The target is queuine tRNA-ribosyltransferase.

Target sequence: MPQLPVEKPNHLLGIGDLPSIEQAVVLGIDTFDSSHPTRCARHGLLFSNSGNVKILQTSYKNAFEPIDAECTCIVCTKYTKAYIHHLFKAHEITGLTLATIHNLHFMVQLMNNYRQRILNGEI

Starting nanobody (VHH), numbered sequentially along the chain: EVQLVESGGGLVQAGGSLGLSCSASGLTYDTIMMGWYRQAPGKQREFVARILSEANIAYADTVKGRFTISRDNAKNTVYLQMNSLKPEDTAVYYCSSKDRDGIAYWGQGTLVTVSS

A model of the two together, with the target as the first chain:
Amino acid sequence: MPQLPVEKPNHLLGIGDLPSIEQAVVLGIDTFDSSHPTRCARHGLLFSNSGNVKILQTSYKNAFEPIDAECTCIVCTKYTKAYIHHLFKAHEITGLTLATIHNLHFMVQLMNNYRQRILNGEI
Amino acid sequence: EVQLVESGGGLVQAGGSLGLSCSASGLTYDTIMMGWYRQAPGKQREFVARILSEANIAYADTVKGRFTISRDNAKNTVYLQMNSLKPEDTAVYYCSSKDRDGIAYWGQGTLVTVSS
């Protein structure tokens, strides 16, 4: 079984990017500071396995696909990039809420995936 | 216990077609997503397609227009119709299911080889 050597896992909270959070999970950090995903969401940066989405970019105006096809959050199962783009362009606070829900769920999925890989001896 | 069994893999020439199926057992009402992934030798596993319902389907850009995912809920079976196959489509194809919390379950995989 892999060892989880980090004694003070919360020291990595707020470091800010996905590679840092992946590294923290490998080192046994059980929680993460939610300020990074929520700050990113407020600025329209949405996490995705195929690359982060800057939702305000004009290319997303007619992107009728979810933020991330692999994500099971309520935003990715019900809404498209185009819809979130329009909410942000219209300055609707609902857009910020949906973006935040997605980024937080994405981080939880990432943590769960790393936990499963550790339990399976893959890392 | 969730069990996923893929079938339909094999050898096919470039430009050809192949249909995969995935028989699922042990699914619960918490299972909200079924999908296909693939892994070529020496590469990371990559997303191919997923389905929540007939009206809610997503594909990787590399397969859009060539692959079609479908689902038969009565048989607990998910299908992947692969058309216009290319040598770069050669991979082990895995069926996957995910619950509401994003926990994934995987089949053993079926090998698809596309010869040039």

All structures and effects on binding described here come from computation, and none from experiment.

The first candidate combines p.Ile32Leu and p.Met33Leu in CDR1, p.Leu52Glu in CDR2 and p.Asp99Glu in CDR3. Predicted binding is much weaker than for the starting nanobody, which remains the parent, the design on which further replacements are made. In the parent, Ile32 and Met33 rest against target Thr72, and Leu52 against target Thr77. A charge at the latter contact may be costly, but the candidate cannot be placed reliably and the cause is unresolved.

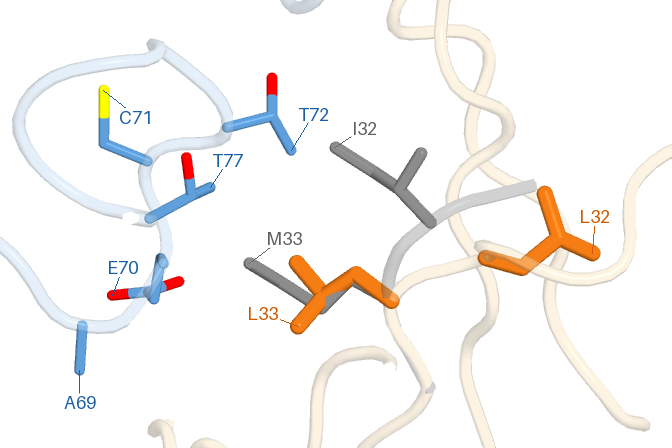
Replacements p.Met33Leu and p.Ile32Leu are overlaid on the parent pose, with old side chains gray, new ones orange, and target Ala69, Glu70, Cys71, Thr72 and Thr77 blue. Throughout, dashed lines are the polar contacts of just the one model drawn; the discussion ignores those that don't recur across predictions.

With p.Ile32Val, p.Arg50Tyr, p.Asn56Trp and p.Gly102Leu, predicted binding is far weaker. The parent's CDR2 residues Arg50 and Asn56 hydrogen-bond to the target backbone at Ala69 and Thr77, respectively. Bulky aromatic rings may be unable to reproduce that geometry, although no dependable model of the new complex is available.

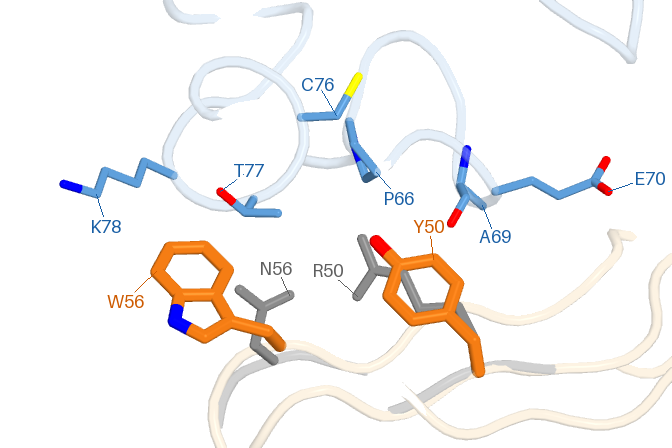
Replacements p.Asn56Trp and p.Arg50Tyr are overlaid on the parent pose near target Ala69 and Thr77.

The single CDR2 replacement p.Leu52Phe weakens predicted binding. The larger ring retains leucine's contact with target Thr77 and also reaches Thr72. In CDR3, the Asp101 backbone gains a hydrogen bond to target Asn112, but Arg100 and Gly102 lose theirs to target Thr72, suggesting that the extra bulk disturbs how this loop sits.

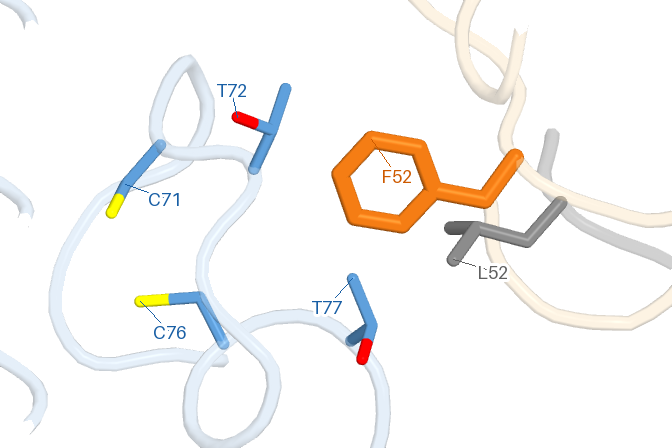
Replacement p.Leu52Phe is shown with target Cys71, Thr72, Cys76 and Thr77.

A candidate carrying p.Ile32Leu, p.Ala58Val, p.Gly102Lys and p.Ile103Met is predicted to bind more weakly. Leu32 still meets target Thr72, Val58 adds packing against target Pro66 and Ala69, and Lys102 reaches target His105 and Gln109. However, binder positions 100 and 102 lose their backbone bonds to target Thr72, and Met103 gives up isoleucine's contact with target Asn112. The new packing apparently does not compensate.

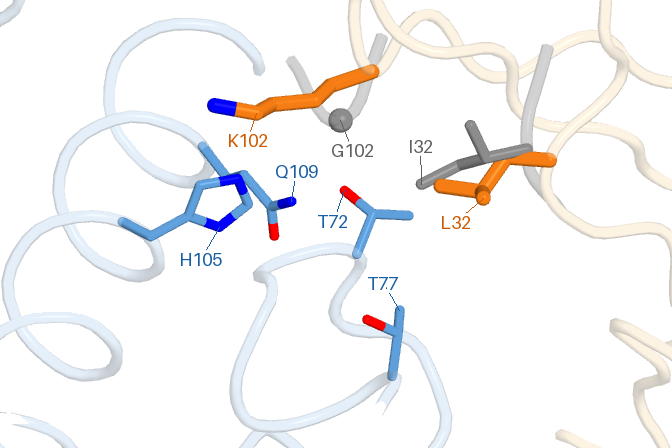
Replacements p.Gly102Lys and p.Ile32Leu appear beside target Thr72, Thr77, His105 and Gln109.

In CDR1, p.Met34Leu gives stronger predicted binding and is carried into the new parent. Neither methionine nor leucine maintains contact with the target, so the contacts do not explain the gain. This position usually faces the nanobody core, where leucine might help to set the neighboring Ile32 and Met33 in place.

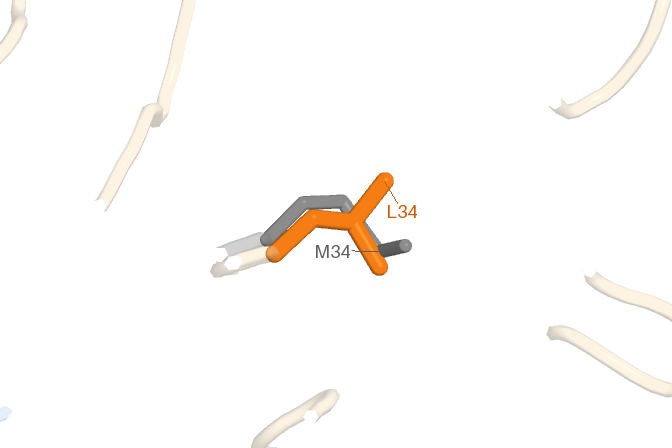
Replacement p.Met34Leu is shown with no target residue close enough to draw.

Together, the CDR3 replacements p.Asp99Glu, p.Asp101Arg and p.Ile103Gly greatly weaken predicted binding. The parent's aspartates only graze the target, whereas Ile103 lies against the helical target residues Asn112 and Gln116. Glycine removes that side chain and may loosen the loop, but the candidate's placement is too uncertain to confirm this.

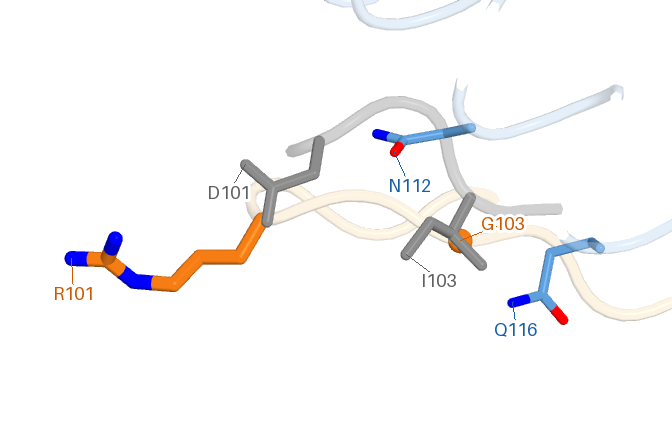
Replacements p.Ile103Gly and p.Asp101Arg are overlaid on the parent pose near target Asn112 and Gln116.

For p.Arg100Phe alone, predicted binding is weaker. Phe100 keeps the backbone hydrogen bond to target Thr72 and adds both packing and a backbone bond with target His105. Elsewhere, binder Met33 loses contact with target Glu70, and binder Gly102 loses its bond to target Thr72. In this parent, accommodating the ring seems to cost more than it returns.

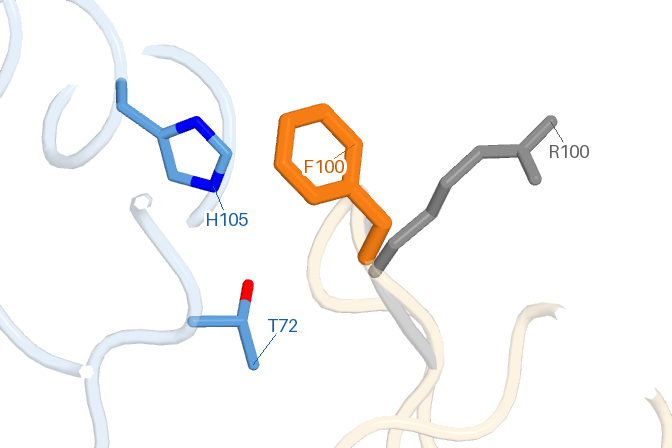
Replacement p.Arg100Phe is shown with target Thr72 and His105.

Combining p.Arg50Met, p.Leu52Ile, p.Asn56Ser and p.Arg100Ser makes predicted binding much weaker. No credible bound arrangement emerges. Methionine cannot donate the hydrogen bond that binder Arg50 makes to target Ala69, and serine may be too short to replace binder Asn56 at target Thr77, though neither effect is isolated.

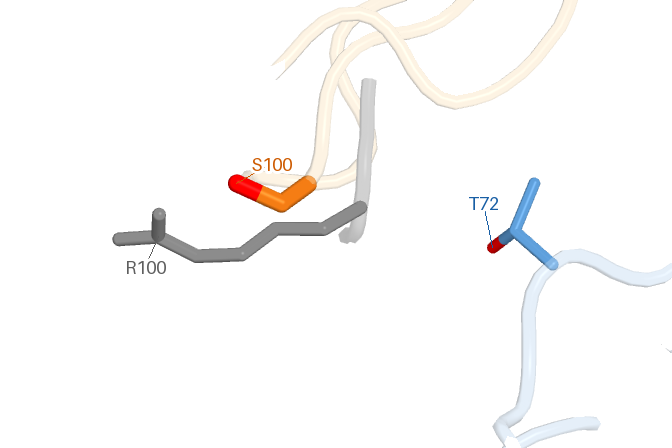
Replacement p.Arg100Ser is overlaid on the parent pose beside target Thr72.

The next candidate carries p.Ile32Ala, p.Arg100His and p.Asp101Glu, and its predicted binding is far weaker. His100 preserves the backbone bond to target Thr72, and Glu101 remains as peripheral as the aspartate. The visible loss is in CDR1, where the small Ala32 no longer holds against target Thr72, suggesting that this packing matters.

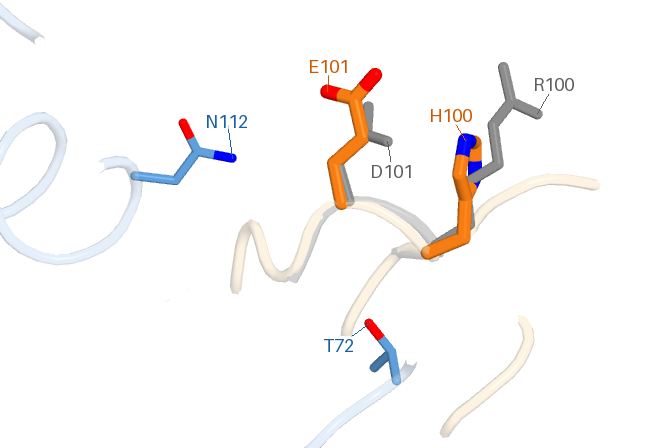
Replacements p.Arg100His and p.Asp101Glu appear with target Thr72 and Asn112.

Introducing p.Ile32Leu, p.Leu52Phe, p.Asp99Gln and p.Arg100Gln sharply weakens predicted binding. The original residues all border target Thr72 or Thr77, and their successors cannot be positioned with confidence. Phe52, already unfavorable alone, may contribute.

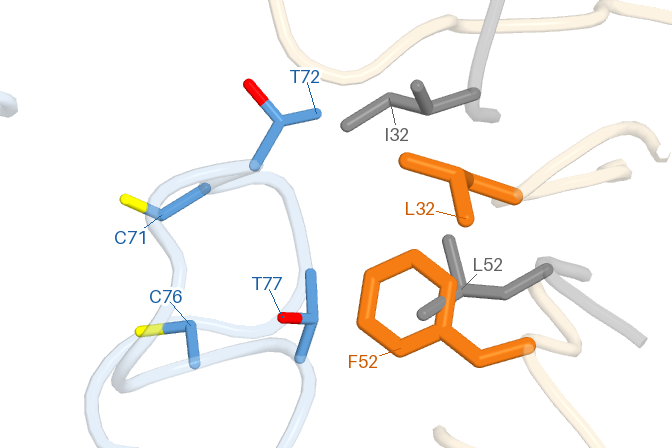
Replacements p.Leu52Phe and p.Ile32Leu are shown near target Cys71, Thr72, Cys76 and Thr77.

With p.Asn56His, p.Asp99Tyr and p.Ile103Asn, the nanobody is predicted to bind much more weakly. The set puts at risk both the hydrogen bond from binder Asn56 to target Thr77 and the nonpolar packing of binder Ile103 on target Asn112 and Gln116. The modelled complex is too unreliable to show what is lost.

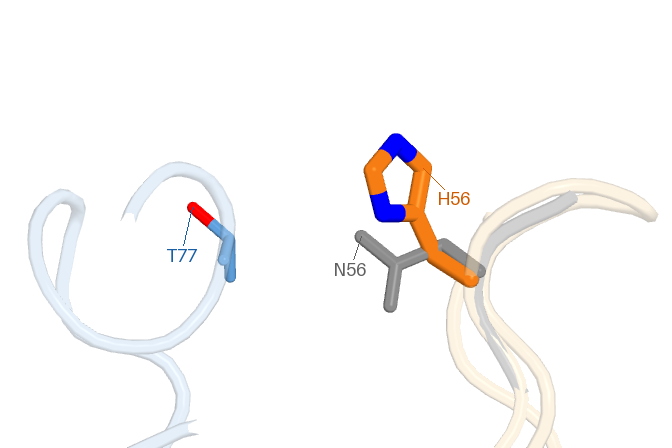
Replacement p.Asn56His is overlaid on the parent pose beside target Thr77.

On its own, p.Gly102Asn in CDR3 leaves predicted binding far weaker. Asparagine touches target Gln109, but glycine's backbone bond to target Thr72 disappears, as does the packing of binder Ile103 on target Asn112. Glycine fits tight spaces and adopts backbone angles that other residues resist, so a side chain here probably displaces the loop.

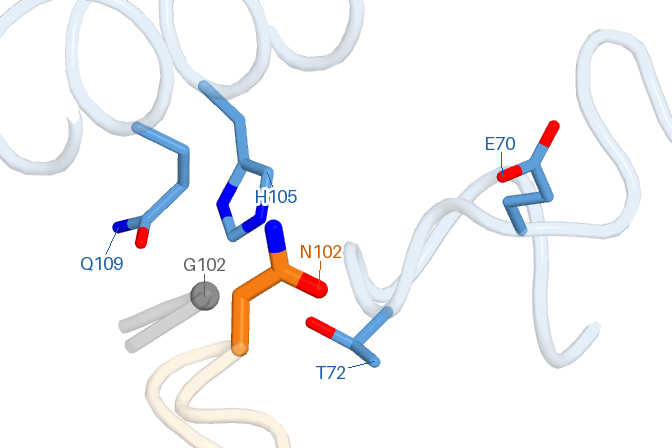
Replacement p.Gly102Asn is shown with target Glu70, Thr72, His105 and Gln109.

The set p.Ile32Gln, p.Asp99Asn and p.Gly102His yields much weaker predicted binding. Gln32 and Asn99 keep their predecessors' contacts, while His102 hydrogen-bonds to target Thr72 and His105 and lies against Gln109. Yet binder Met33, Arg100 and Ile103 lose interactions with target Glu70, Thr72 and Asn112, respectively, and binder Asp61 approaches the similarly charged target Glu65. Added contacts at position 102 again appear to come at the expense of others.

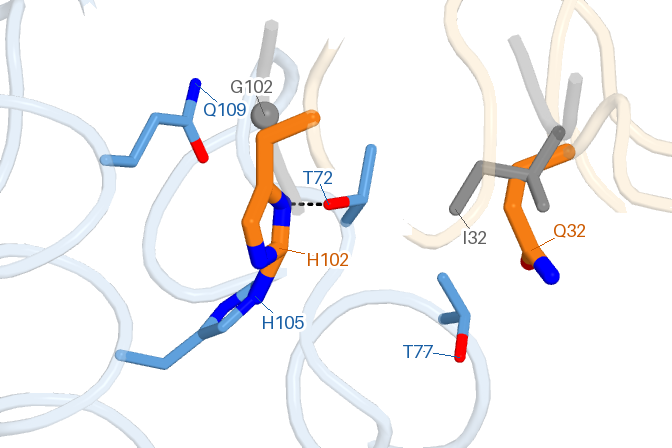
Replacements p.Gly102His and p.Ile32Gln appear beside target Thr72, Thr77, His105 and Gln109.

When CDR3 receives p.Arg100Lys, p.Asp101Glu, p.Gly102Tyr and p.Ile103Val, predicted binding is far weaker. The nanobody adopts a different pose, with the loop leaving target Thr72 and Asn112. Glu101 forms a salt bridge with target Lys54, and Tyr102 engages target Asp17, Leu18, Val26, Gly51 and Asn52. The move may reflect a loop that no longer fits the original site.

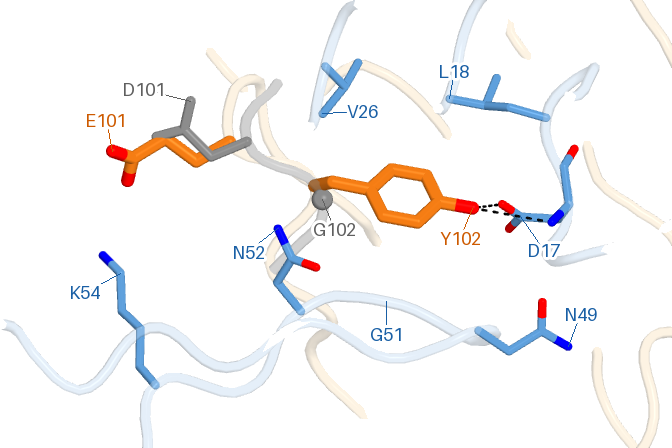
Replacements p.Gly102Tyr and p.Asp101Glu are shown with the parent overlaid on the candidate's pose, near target Asp17, Leu18, Val26, Asn52 and Lys54.

Combining p.Leu52Ile, p.Asp99Glu and p.Arg100Phe strengthens predicted binding, and this candidate becomes the parent. Ile52 stays against target Thr77, and Glu99 still only brushes target Thr72. As it did alone, Phe100 adds packing and a backbone bond with target His105 while binder Gly102 loses its bond to target Thr72. This time, however, binder Met33 keeps its contact with target Glu70. Ile52, Glu99 or both may help to accommodate the ring.

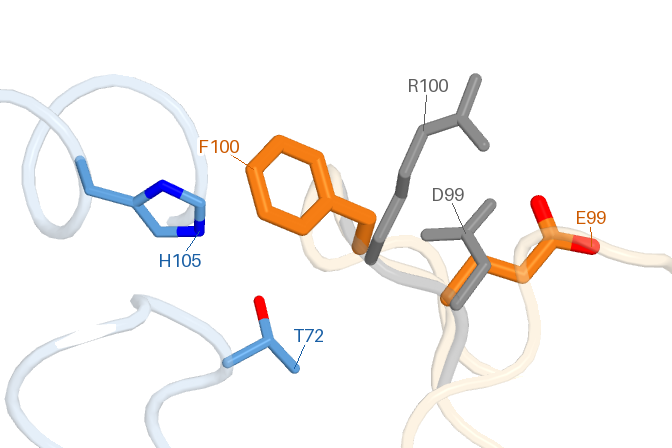
Replacements p.Arg100Phe and p.Asp99Glu are shown with target Thr72 and His105.

A candidate bearing p.Ile57Arg, p.Phe100Tyr, p.Asp101Leu and p.Ile103Tyr has stronger predicted binding, and all four replacements pass into the parent. Arg57 in CDR2 makes no persistent target contact. Tyr100 retains the interactions with target Thr72 and His105, Leu101 the parent's backbone bond to target Asn112, and Tyr103 the packing against target Asn112 and Gln116. A broader ring at 103 might cover the helix better, but the unchanged contacts identify no cause.

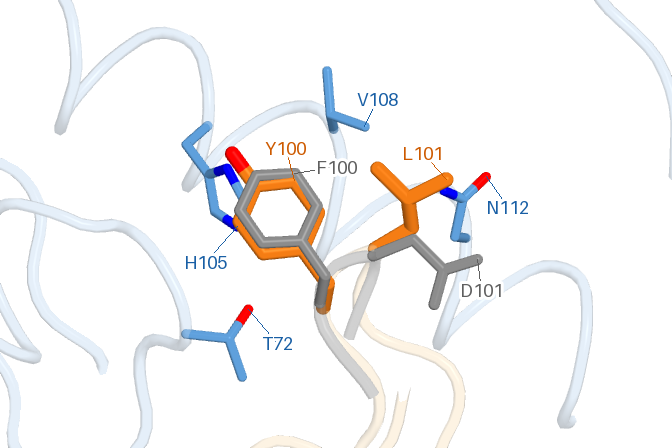
Replacements p.Phe100Tyr and p.Asp101Leu appear with target Thr72, His105, Val108 and Asn112.

After p.Ala55Asp in CDR2, predicted binding is essentially unchanged, and the parent is retained. Neither residue steadily engages the target, so the added charge is probably accommodated in solvent.

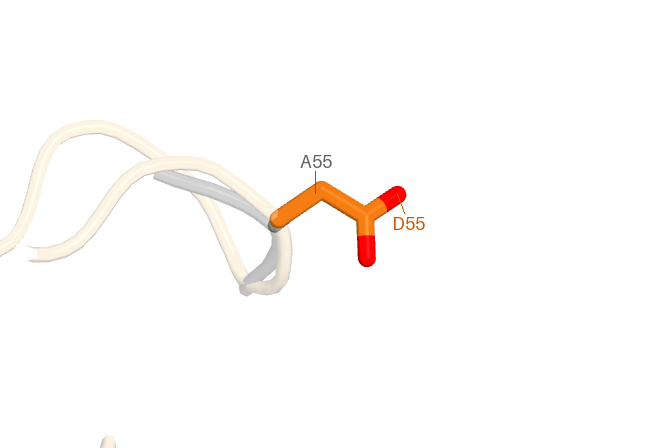
Replacement p.Ala55Asp is shown with no target residue near enough to include.

Together, p.Tyr100Leu, p.Leu101Phe and p.Tyr103Asn weaken predicted binding. Leu100 preserves tyrosine's contacts, and Phe101 adds packing against target His105 and Val108. The smaller, polar Asn103 keeps target Gln116 but loses Asn112. Reduced coverage of the helix is a plausible cause, although removal of the ring at binder position 100 may also matter.

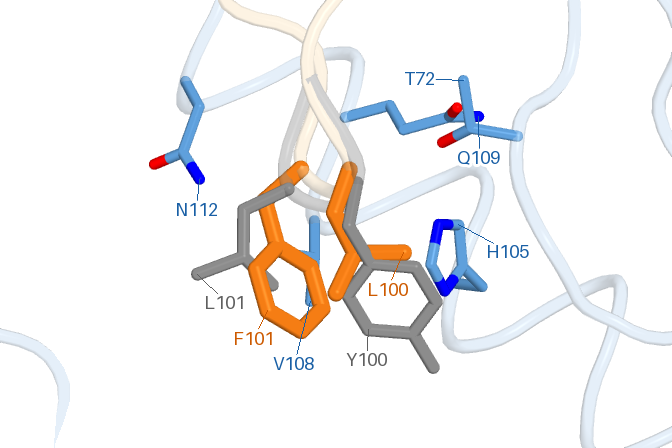
Replacements p.Leu101Phe and p.Tyr100Leu are shown with target Thr72, His105, Val108, Gln109 and Asn112.

With p.Ile32Val, p.Ile52Leu, p.Ala58Gly and p.Tyr103Asp, predicted binding is much weaker. Val32 and Leu52 still meet target Thr72 and Thr77, respectively, but Gly58 loses a marginal contact with target Ala69, and Asp103 scarcely reaches target Asn112 and Gln116. A short, strongly hydrated carboxylate is probably a poor substitute for the ring, though its share of the loss is unknown.

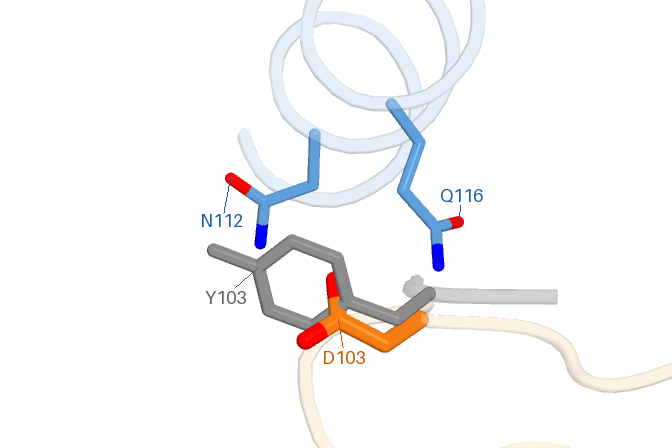
Replacement p.Tyr103Asp appears beside target Asn112 and Gln116.

The best design overall is the last parent, whose predicted binding is far stronger than that of the starting nanobody and whose interface is modelled with confidence. Relative to the start, it carries p.Met34Leu, p.Leu52Ile, p.Ile57Arg, p.Asp99Glu, p.Arg100Tyr, p.Asp101Leu and p.Ile103Tyr.

Final sequence: EVQLVESGGGLVQAGGSLGLSCSASGLTYDTIMLGWYRQAPGKQREFVARIISEANRAYADTVKGRFTISRDNAKNTVYLQMNSLKPEDTAVYYCSSKEYLGYAYWGQGTLVTVSS

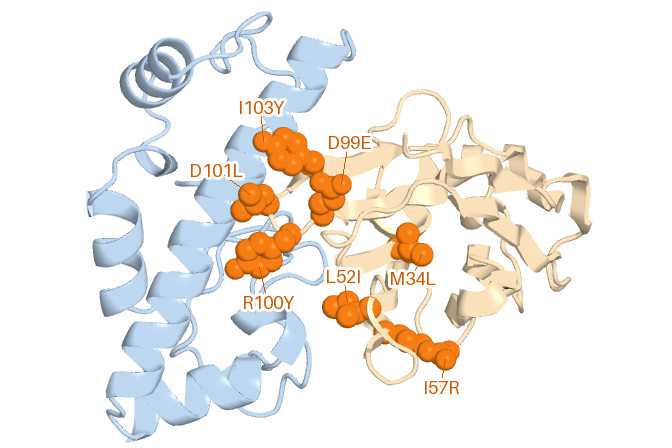
The final complex is shown with the target pale blue, the binder pale orange and the side chains that differ from the start as orange spheres.

The predictions favor a binder that holds both the target segment from Glu65 to Thr77 and the helical face from His105 to Gln116. On the first, the binder's aliphatic Ile32 and Met33 cover target Thr72, its Ile52 meets target Thr77, and its framework aromatics Tyr37 and Phe47 lie against target Glu70. Hydrogen-bond donors complete this patch: binder Tyr37 bonds to target Glu70, while binder Arg50, Asn56 and Lys98 reach the target backbone at Ala69, Thr77 and Glu70. Target Glu65 forms a salt bridge with binder Lys64, although the acidic binder Asp61 remains close. Away from direct contact, leucine is preferred to methionine at binder position 34.

On the helical face, the favored CDR3 places aromatic side chains at 100, against target His105, and at 103, against target Asn112 and Gln116, with backbone hydrogen bonds from binder Tyr100, Leu101 and Ala104. Both rings are supported only in combination with other replacements. Glycine is preferred at binder position 102, where every candidate with a side chain fares worse. The predictions also discourage phenylalanine at 52 and, less conclusively, alanine at 32, replacement of Arg50 or Asn56, and small or short polar residues at 103. Added contacts are generally unfavorable when they displace several existing ones.